Editing a nanobody against a DUF3558 family protein

The target is a DUF3558 family protein from Nocardiaceae, or possibly one domain of it. Its sequence: MLIARLRTVGVTGVAAVLLGGCGGSVKGTPVAELWDPCSIPSNALVGAGIDPAPLGSDKNPASTAAEAAFCTYATDSFDLTVYSFRAPMDARSTPEEAREEIEVGGRGAIRFDRPITPTWVSCIVGIDARSSSVELEARPDIVTPSNEDPCSVATKLTELLLPHLPR

The site is a stretch of strands and neighbouring loops, where aromatic and aliphatic side chains lie among charged ones. The starting binder is this nanobody: EVQLAESGGGLVEPGGSLRLSCAASGRNFVIYRMGWGRQAPGKQRELVATIDTNGKTKYVDSVKGRFTISRDNAKNTVYLQMNSLKPEDTAVYYCNAIATGSSPEFLFSWGQGTQVTVSS

Co-folded model of the target and the binder:
Amino acid sequence: MLIARLRTVGVTGVAAVLLGGCGGSVKGTPVAELWDPCSIPSNALVGAGIDPAPLGSDKNPASTAAEAAFCTYATDSFDLTVYSFRAPMDARSTPEEAREEIEVGGRGAIRFDRPITPTWVSCIVGIDARSSSVELEARPDIVTPSNEDPCSVATKLTELLLPHLPR
Amino acid sequence: EVQLAESGGGLVEPGGSLRLSCAASGRNFVIYRMGWGRQAPGKQRELVATIDTNGKTKYVDSVKGRFTISRDNAKNTVYLQMNSLKPEDTAVYYCNAIATGSSPEFLFSWGQGTQVTVSS
């Protein structure tokens, strides 16, 4: 009323009422929330022998559907990178590797090598969630290499961290 | 992508010291594990020291206790302090950057190198 000329409050109320139905102003295309690969609890990481201080991360990857959020951690002899994708593994085809189907803690998984150089090879274990996927990459430390097989490391770490991965 | 430029090489007597510097340019220096490698004549290039994004260092046995890697994230610079130099340390020294995550083609970068010669 007279507050209509001083309508900072009353218009706020009217604007708030109108906003209830019009949440579509920026709701255009809801994007399935990308699972945060840095969300694994510190105690689970420590229990798996992983330094919980990330070496690096990108939780908001560039706009392409092919890009992943990631979080990278150190162990004594390997780096572990946890990747989070918006699509299942089949939708992100990886045609070149000899892919091994395995089971980790009762879940089906794909395991494969990822060469960085001819002599520096990491291993990836990938697991589908409902409409998304996660990959765990074990990359050997180049200065203090381990005799342990990268694929054995990736599989073991995936099993240890499995309760914290999306379903 | 990161570009790397080394400096500080030179001729030094056995037992001497040198400090190498590597200026990094490009975005996101803080997400790189940094390192120093070397290549002696007729030999393969080898990484000798690394420093991770949290400042944790690793060294090969042949330089441990003599070389110290450090980084200054504010200046996008990595250093190699080399003490008690030996003739077998003679090599071209290269700065190295290893990305955490991402595709393999951006994972691994080397600088142009700086010559270190240890000779009486």
């Amino acid at each position: 009323m007279l507050i209509a000329r001083l309508r900072t409050v009353g218009v706020t109320g009217v604007a708030a009422v109108l906003l209830g139905g019009c949440g579509g102003s920026v709701k255009g295309t809801p994007v399935a929330e990308l699972w945060d690969p840095c969300s694994i609890p510190s105690n689970a990481l420590v229990g798996a022998g992983i330094d919980p201080a990330p070496l690096g991360s990108d939780k908001n990857p560039a706009s392409t559907a092919a890009e992943a959020a990631f979080c990278t951690y150190a162990t004594d002899s390997f780096d572990l990178t946890v990747y989070s994708f918006r699509a299942p593994m089949d939708a992100r085809s990886t045609p070149e590797e000899a892919r091994e189907e395995i089971e980790v803690g009762g879940r089906g998984a794909i395991r494969f090598d990822r060469p960085i150089t001819p002599t520096w090879v990491s291993c990836i274990v990938g697991i589908d969630a409902r409409s998304s996927s996660v990959e765990l990459e074990a990359r050997p430390d180049i200065v203090t290499p381990s005799n342990e097989d990268p694929c054995s490391v990736a599989t073991k770490l995936t099993e240890l961290l499995l309760p914290h991965l999306p379903r | 992508e990161v570009q790397l430029a080394e400096s500080g090489g030179g001729l030094v007597e056995p037992g001497g010291s040198l400090r190498l510097s590597c200026a990094a340019s490009g975005r996101n220096f803080v997400i790189y594990r940094m390192g120093w490698g070397r290549q002696a004549p007729g030999k393969q290039r080898e990484l000798v020291a690394t420093i991770d994004t949290n400042g944790k260092t690793k060294y090969v046995d042949s330089v441990k206790g003599r070389f110290t890697i450090s980084r200054d994230n504010a200046k996008n610079t990595v250093y190699l302090q080399m003490n008690s130099l030996k003739p077998e340390d003679t090599a071209v020294y290269y700065c190295n950057a290893i990305a955490t995550g991402s595709s393999p083609e951006f994972l691994f970068s080397w600088g142009q190198g700086t010559q270190v010669t240890v000779s009486s």

Numbering runs sequentially along each chain, without an antibody scheme. All structures and binding effects here come from computer predictions, not from measurements.

At the start, the binder's CDR1 loop forms a salt bridge from Arg33 to target Asp79. CDR2 reaches target Ala53 to Leu55, Asp76 and Asp141, while CDR3 meets target Thr72, Trp120 and Arg139. Each step edits the running best, initially this design.

What does S103R in CDR3 do?

Result: The edit is predicted to be tolerated, and the running best is unchanged. Ser103 has no steady partner, and arginine only grazes target Glu67 and Arg114, apparently too lightly to matter.

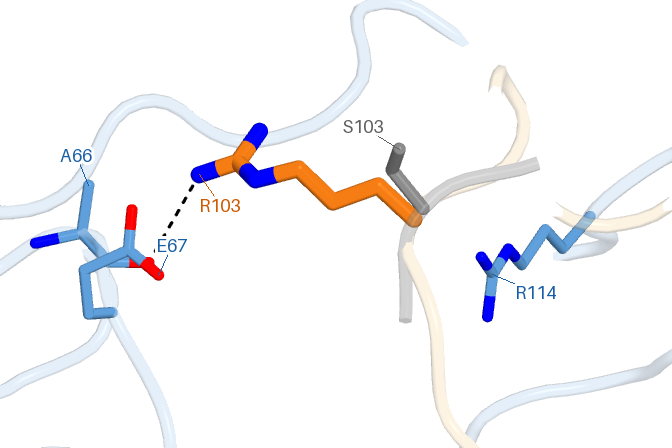
S103R, with the old side chain gray, the new one orange, and target Ala66, Glu67 and Arg114 blue. Dashes in these pictures mark polar contacts in a single prediction; a bond that most other predictions lack is treated as absent in the text.

How does K58T in CDR2 fare?

Result: It ranks far lower and is dropped. Lys58 forms a salt bridge with target Asp141, hydrogen-bonds to the Asp76 backbone and rests against Thr144. With threonine, the complex cannot be placed reliably. A short, neutral side chain probably cannot link these target loops.

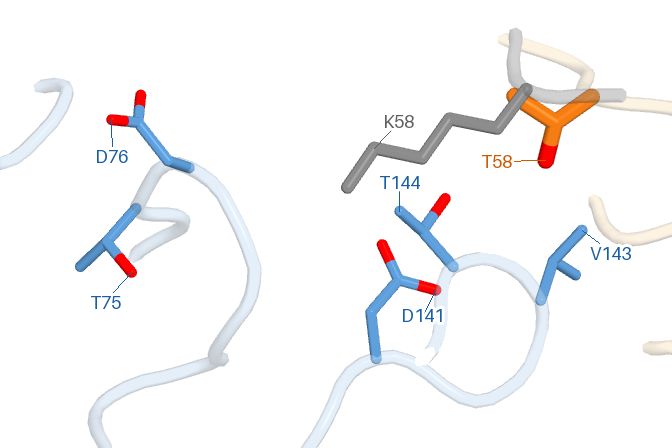
K58T beside target Asp76, Asp141 and Thr144.

What follows from G101T in CDR3?

Result: The design ranks about the same, and the edit is not kept. Gly101 only skims the target, whereas threonine leans on target Phe70 and bonds through its backbone to Arg139. Two changes may offset this: binder Phe108 leaves target Ile142, and binder Arg33 nears the similarly charged target Arg139.

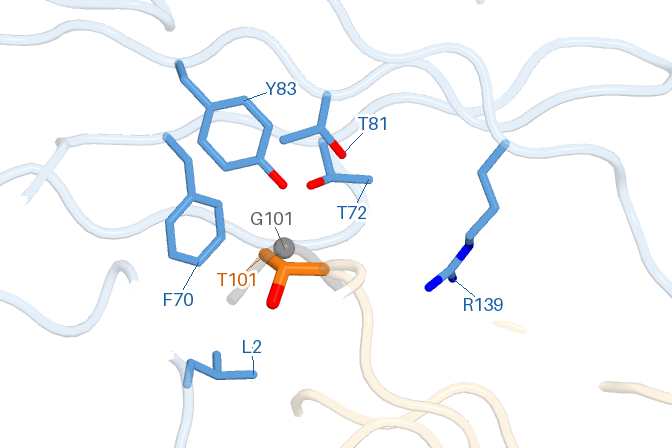
G101T among target Phe70, Tyr83 and Arg139.

What is the effect of I31Y in CDR1?

Result: The predicted effect is strongly negative, so isoleucine stays. A faint contact with target Leu55 becomes a faint one with Ser57. Binder Phe108 gains target Thr117, but binder Asn54 and Lys58 lose hydrogen bonds to target Ala53 and Asp76, and binder Leu107 leaves target Ile116. The larger ring may disturb how the loops sit.

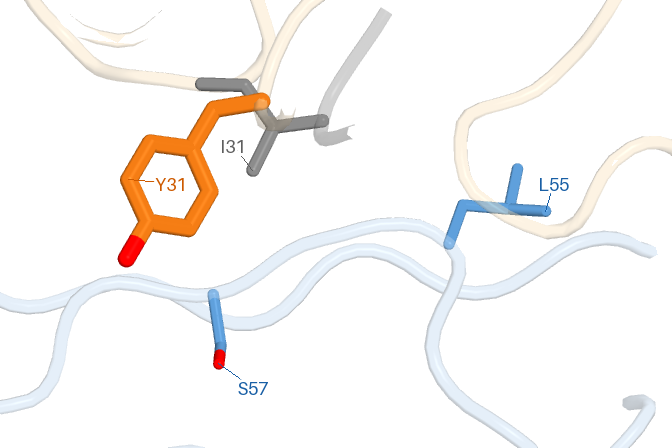
I31Y near target Leu55 and Ser57.

What happens with G101V and S103R together in CDR3?

Result: The modelled interface improves, making this the running best. Where glycine made only glancing contacts, Val101 lies against target Phe70 and Tyr83, a natural setting for a hydrophobic side chain. Arg103, replacing an unengaged serine, also meets Tyr83. Since S103R alone changed little, valine seems to contribute, by itself or with arginine.

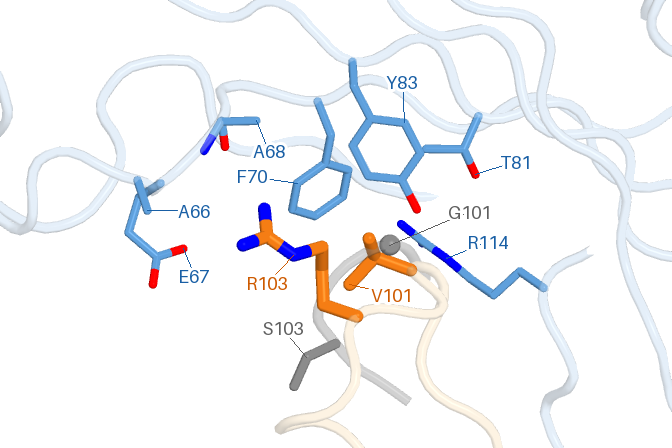
G101V and S103R with target Phe70, Tyr83 and Arg114.

How does the design respond to S102L in CDR3?

Result: It scores far below the running best, and the edit is discarded. Ser102 touches target Ile116 and hydrogen-bonds to Arg139, while leucine merely rests against Arg139. The binder shifts, and its Ala99 loses a backbone bond to that arginine. Both added bulk and the missing hydroxyl may be responsible.

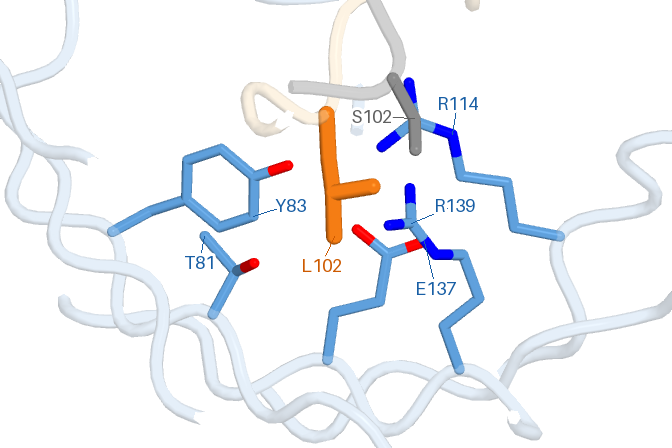
S102L near target Tyr83 and Arg139, with the old binder laid onto the new pose.

What comes of N54E in CDR2?

Result: The edit is predicted to be highly damaging and is left behind. Asn54 hydrogen-bonds to the backbone of target Ala53 and Pro54, whereas the glutamate variant has no dependable placement. Glutamate is longer and lacks the amide's hydrogen-bond donor, which plausibly makes it a poor partner for backbone carbonyls.

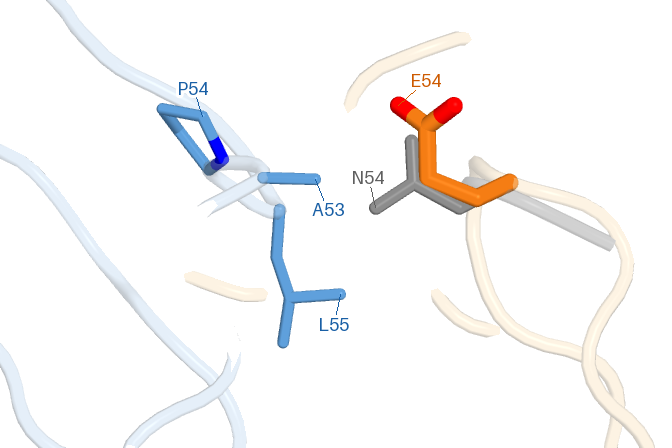
N54E laid onto the earlier design's pose, beside target Ala53, Pro54 and Leu55.

What does P104G in CDR3 do?

Result: The variant ranks higher and becomes the running best. Proline has no steady contact, and glycine only brushes target Arg114, but the binder repositions. Its Thr100 trades target Leu55 for Phe70, its Arg103 backbone bonds to target Arg114, and its Phe106 meets target Trp120. Backbone bonds to target Thr72 and Arg139 are lost. Removing proline's rigid ring may let the loop settle more favorably.

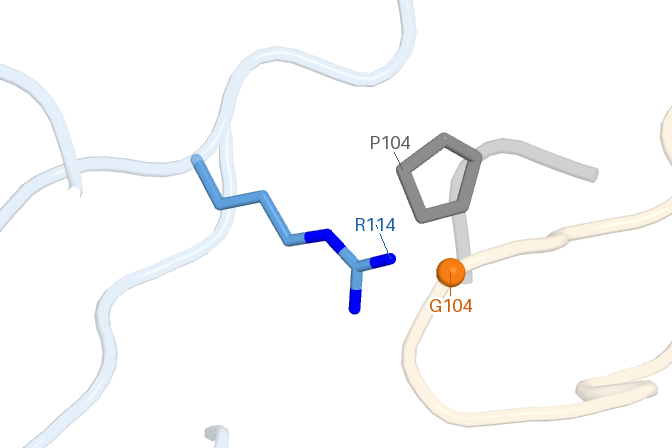
P104G next to target Arg114.

How does I98Q in CDR3 fare?

Result: The predicted effect is positive, and the edit is carried forward. Ile98 presses against target Trp120, which the more polar glutamine hardly reaches. Binder Lys58 gains a hydrogen bond to target Thr144, while some packing elsewhere disappears. These contacts do not clearly explain the gain.

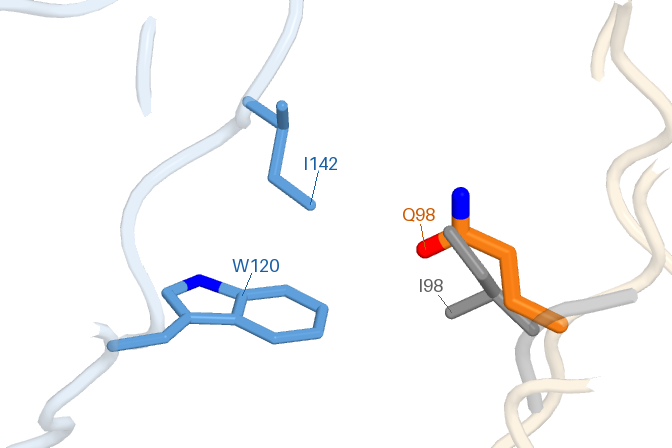
I98Q beside target Trp120 and Ile142.

What follows from V101G and R103S together in CDR3?

Result: The modelled interface deteriorates sharply, so neither reversal is kept. Position 101 only grazes target Phe70, before and after. Arg103 by now lies against target Tyr83 and Phe85, forms a salt bridge with Glu135 and bonds through its backbone to Arg114, despite their like charges. Serine keeps none of this, and the binder shifts. The step cannot apportion the loss between the edits.

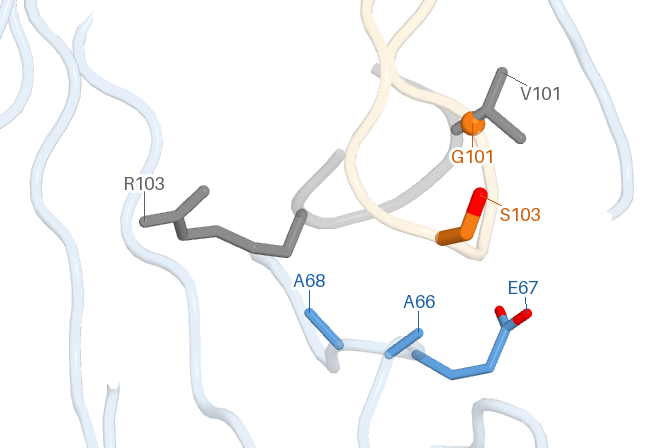
R103S and V101G with target Ala66, Glu67 and Ala68, the old binder laid onto the new pose.

What is the effect of V101G alone?

Result: It ranks far lower, and valine stays. Either residue only brushes target Phe70, so direct contact explains little. Binder Gly104 gains backbone bonds, but binder Asn54 loses its bonds to target Ala53 and Pro54, and binder Lys58 its bond to target Thr144. Valine may restrain CDR3 in a shape that also keeps CDR2 seated.

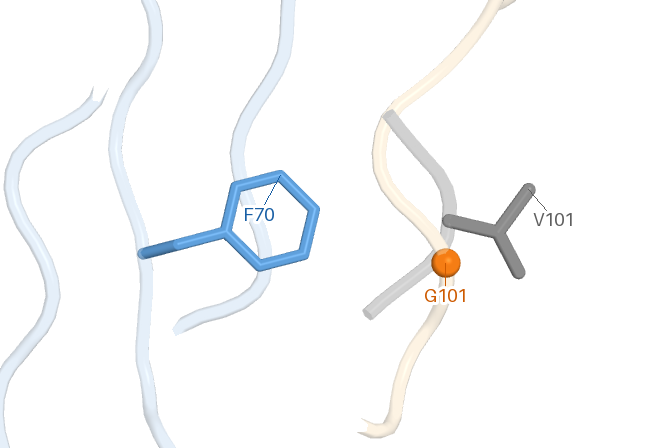
V101G beside target Phe70.

What happens with N54M in CDR2 and T100W in CDR3?

Result: The pair scores far below the running best and is dropped. Methionine gives up Asn54's bonds to the target backbone. Tryptophan spreads over target Leu55, Phe70 and Thr72 but loses Thr100's hydrogen bond to target Arg139. Broader hydrophobic contact apparently fails to replace the polar bonds, though neither edit is isolated.

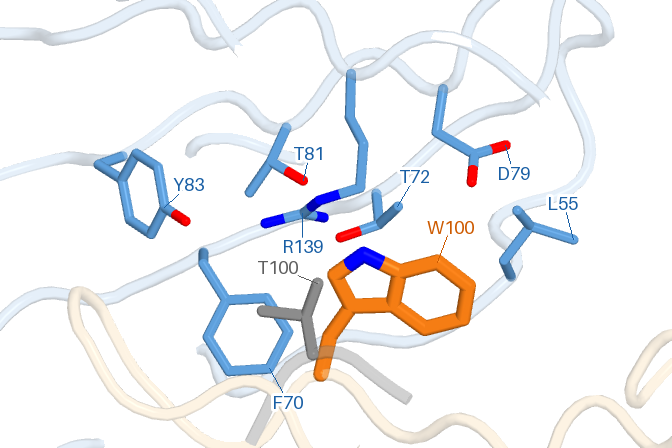
T100W among target Leu55, Phe70, Thr72 and Arg139.

What comes of K56I in CDR2?

Result: The predicted effect is about neutral, and the running best stands. Lys56 scarcely reaches target Asp76, and isoleucine has no steady partner. This lysine seems peripheral to the interface, unlike binder Lys58.

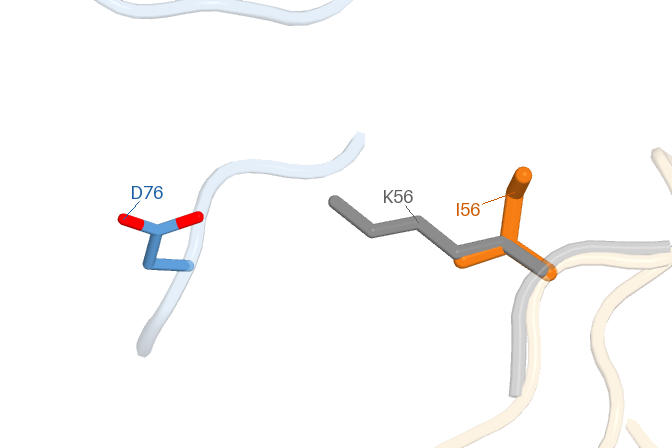
K56I near target Asp76.

How do V101D and R103S in CDR3 fare together?

Result: They are predicted to be highly damaging and are not kept. Aspartate, like valine, only skims target Phe70, while serine forfeits Arg103's aromatic contacts and salt bridge. Binder Asn54 also loses its bonds to the target backbone. A charge beside target Phe70 may be unfavorable, but its share of the loss is unknown.

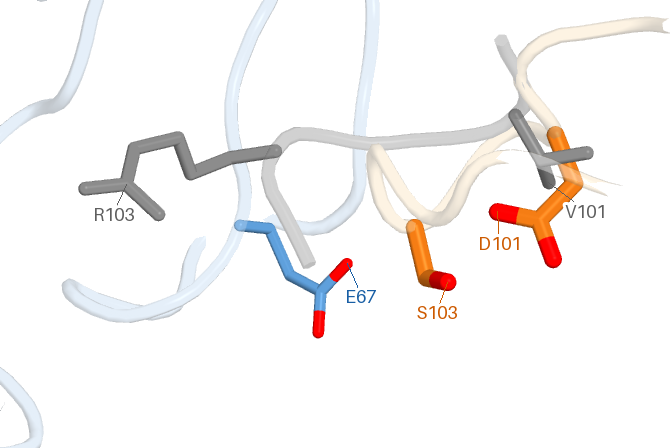
R103S and V101D with target Glu67, the old binder laid onto the new pose.

What does R33H in CDR1 do?

Result: The variant ranks lower, so arginine remains. The salt bridge to target Asp79 gives way to contact with Leu55, and hydrogen bonds to target Thr144 and Arg114 vanish elsewhere. Histidine, shorter and mostly uncharged, is probably a poorer partner for the aspartate.

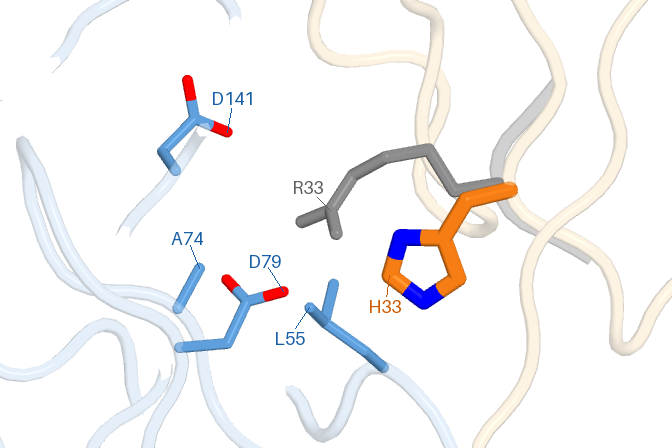
R33H with target Leu55, Asp79 and Asp141.

What follows from I31P in CDR1 with F108S in CDR3?

Result: The modelled interface deteriorates, and both edits are discarded. Neither residue at position 31 has a steady contact. Phe108 lies against target Trp120 and Ile142, while serine retains only Trp120. Binder Tyr32 gains contacts as CDR2 loses some. The missing ring, a proline-altered loop, or both could be the cause.

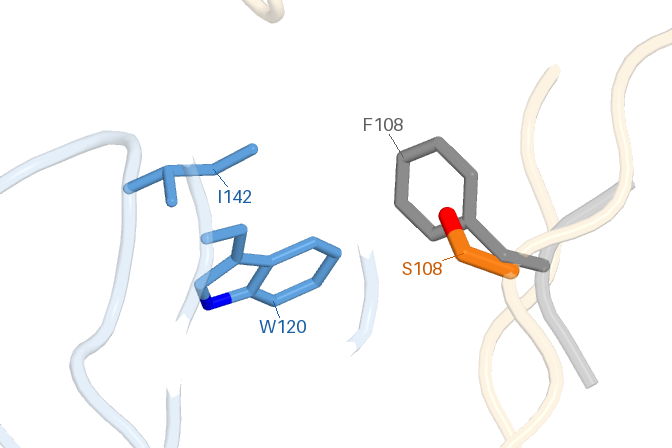
F108S beside target Trp120 and Ile142.

How does the design respond to S102F in CDR3?

Result: The predicted effect is strongly negative, so serine stays. Ser102 now lightly touches target Phe70 and Tyr83, and phenylalanine only grazes Phe70. Despite new polar contacts elsewhere, binder Arg103 leaves target Tyr83 and binder Asn54 loses its hydrogen bonds. As with leucine, bulk here seems to displace other contacts.

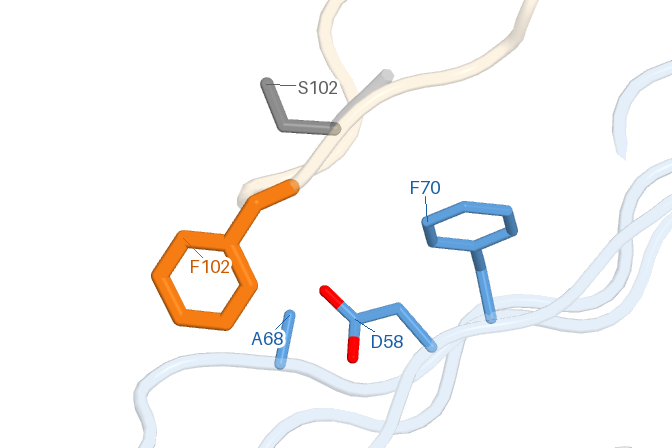
S102F near target Asp58, Ala68 and Phe70.

The overall best design carries I98Q, G101V, S103R and P104G. It ranks far higher than the start, and its interface is predicted with confidence. Its sequence: EVQLAESGGGLVEPGGSLRLSCAASGRNFVIYRMGWGRQAPGKQRELVATIDTNGKTKYVDSVKGRFTISRDNAKNTVYLQMNSLKPEDTAVYYCNAQATVSRGEFLFSWGQGTQVTVSS

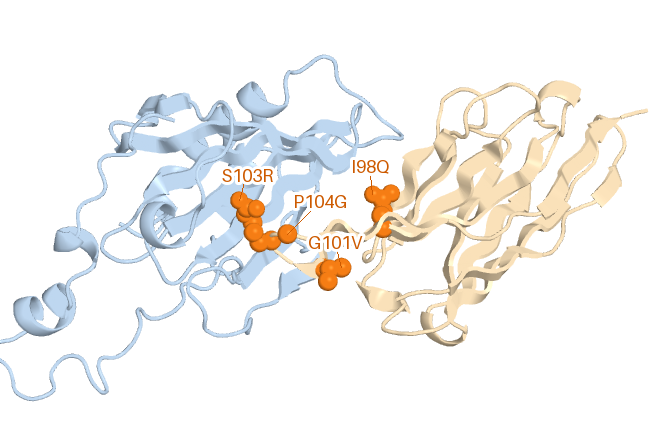
The whole final complex, with the target pale blue, the binder pale orange, and side chains that differ from the start as orange spheres.

What does this target want from a binder?

The predictions favor polar anchors in CDR1 and CDR2: long, positive side chains at binder positions 33 and 58 for target Asp79 and Asp141, and asparagine's short amide at 54 for the target backbone at Ala53 and Pro54.

In CDR3 they favor glutamine at 98, compact hydrophobic valine at 101, small serine at 102 and flexible glycine at 104. In that setting, binder Arg103 engages target Tyr83, Phe85 and Glu135, binder Thr100 bonds to target Arg139, and binder Phe106 and Phe108 cover target Trp120, although no step shows a separate benefit for these residues.

The predictions argue against shortening the charged anchors, putting glutamate at binder position 54, returning 101 to glycine, or adding bulk at 31 or 102. Even a residue that hardly meets the target can matter, probably by shaping how the rest of the binder sits.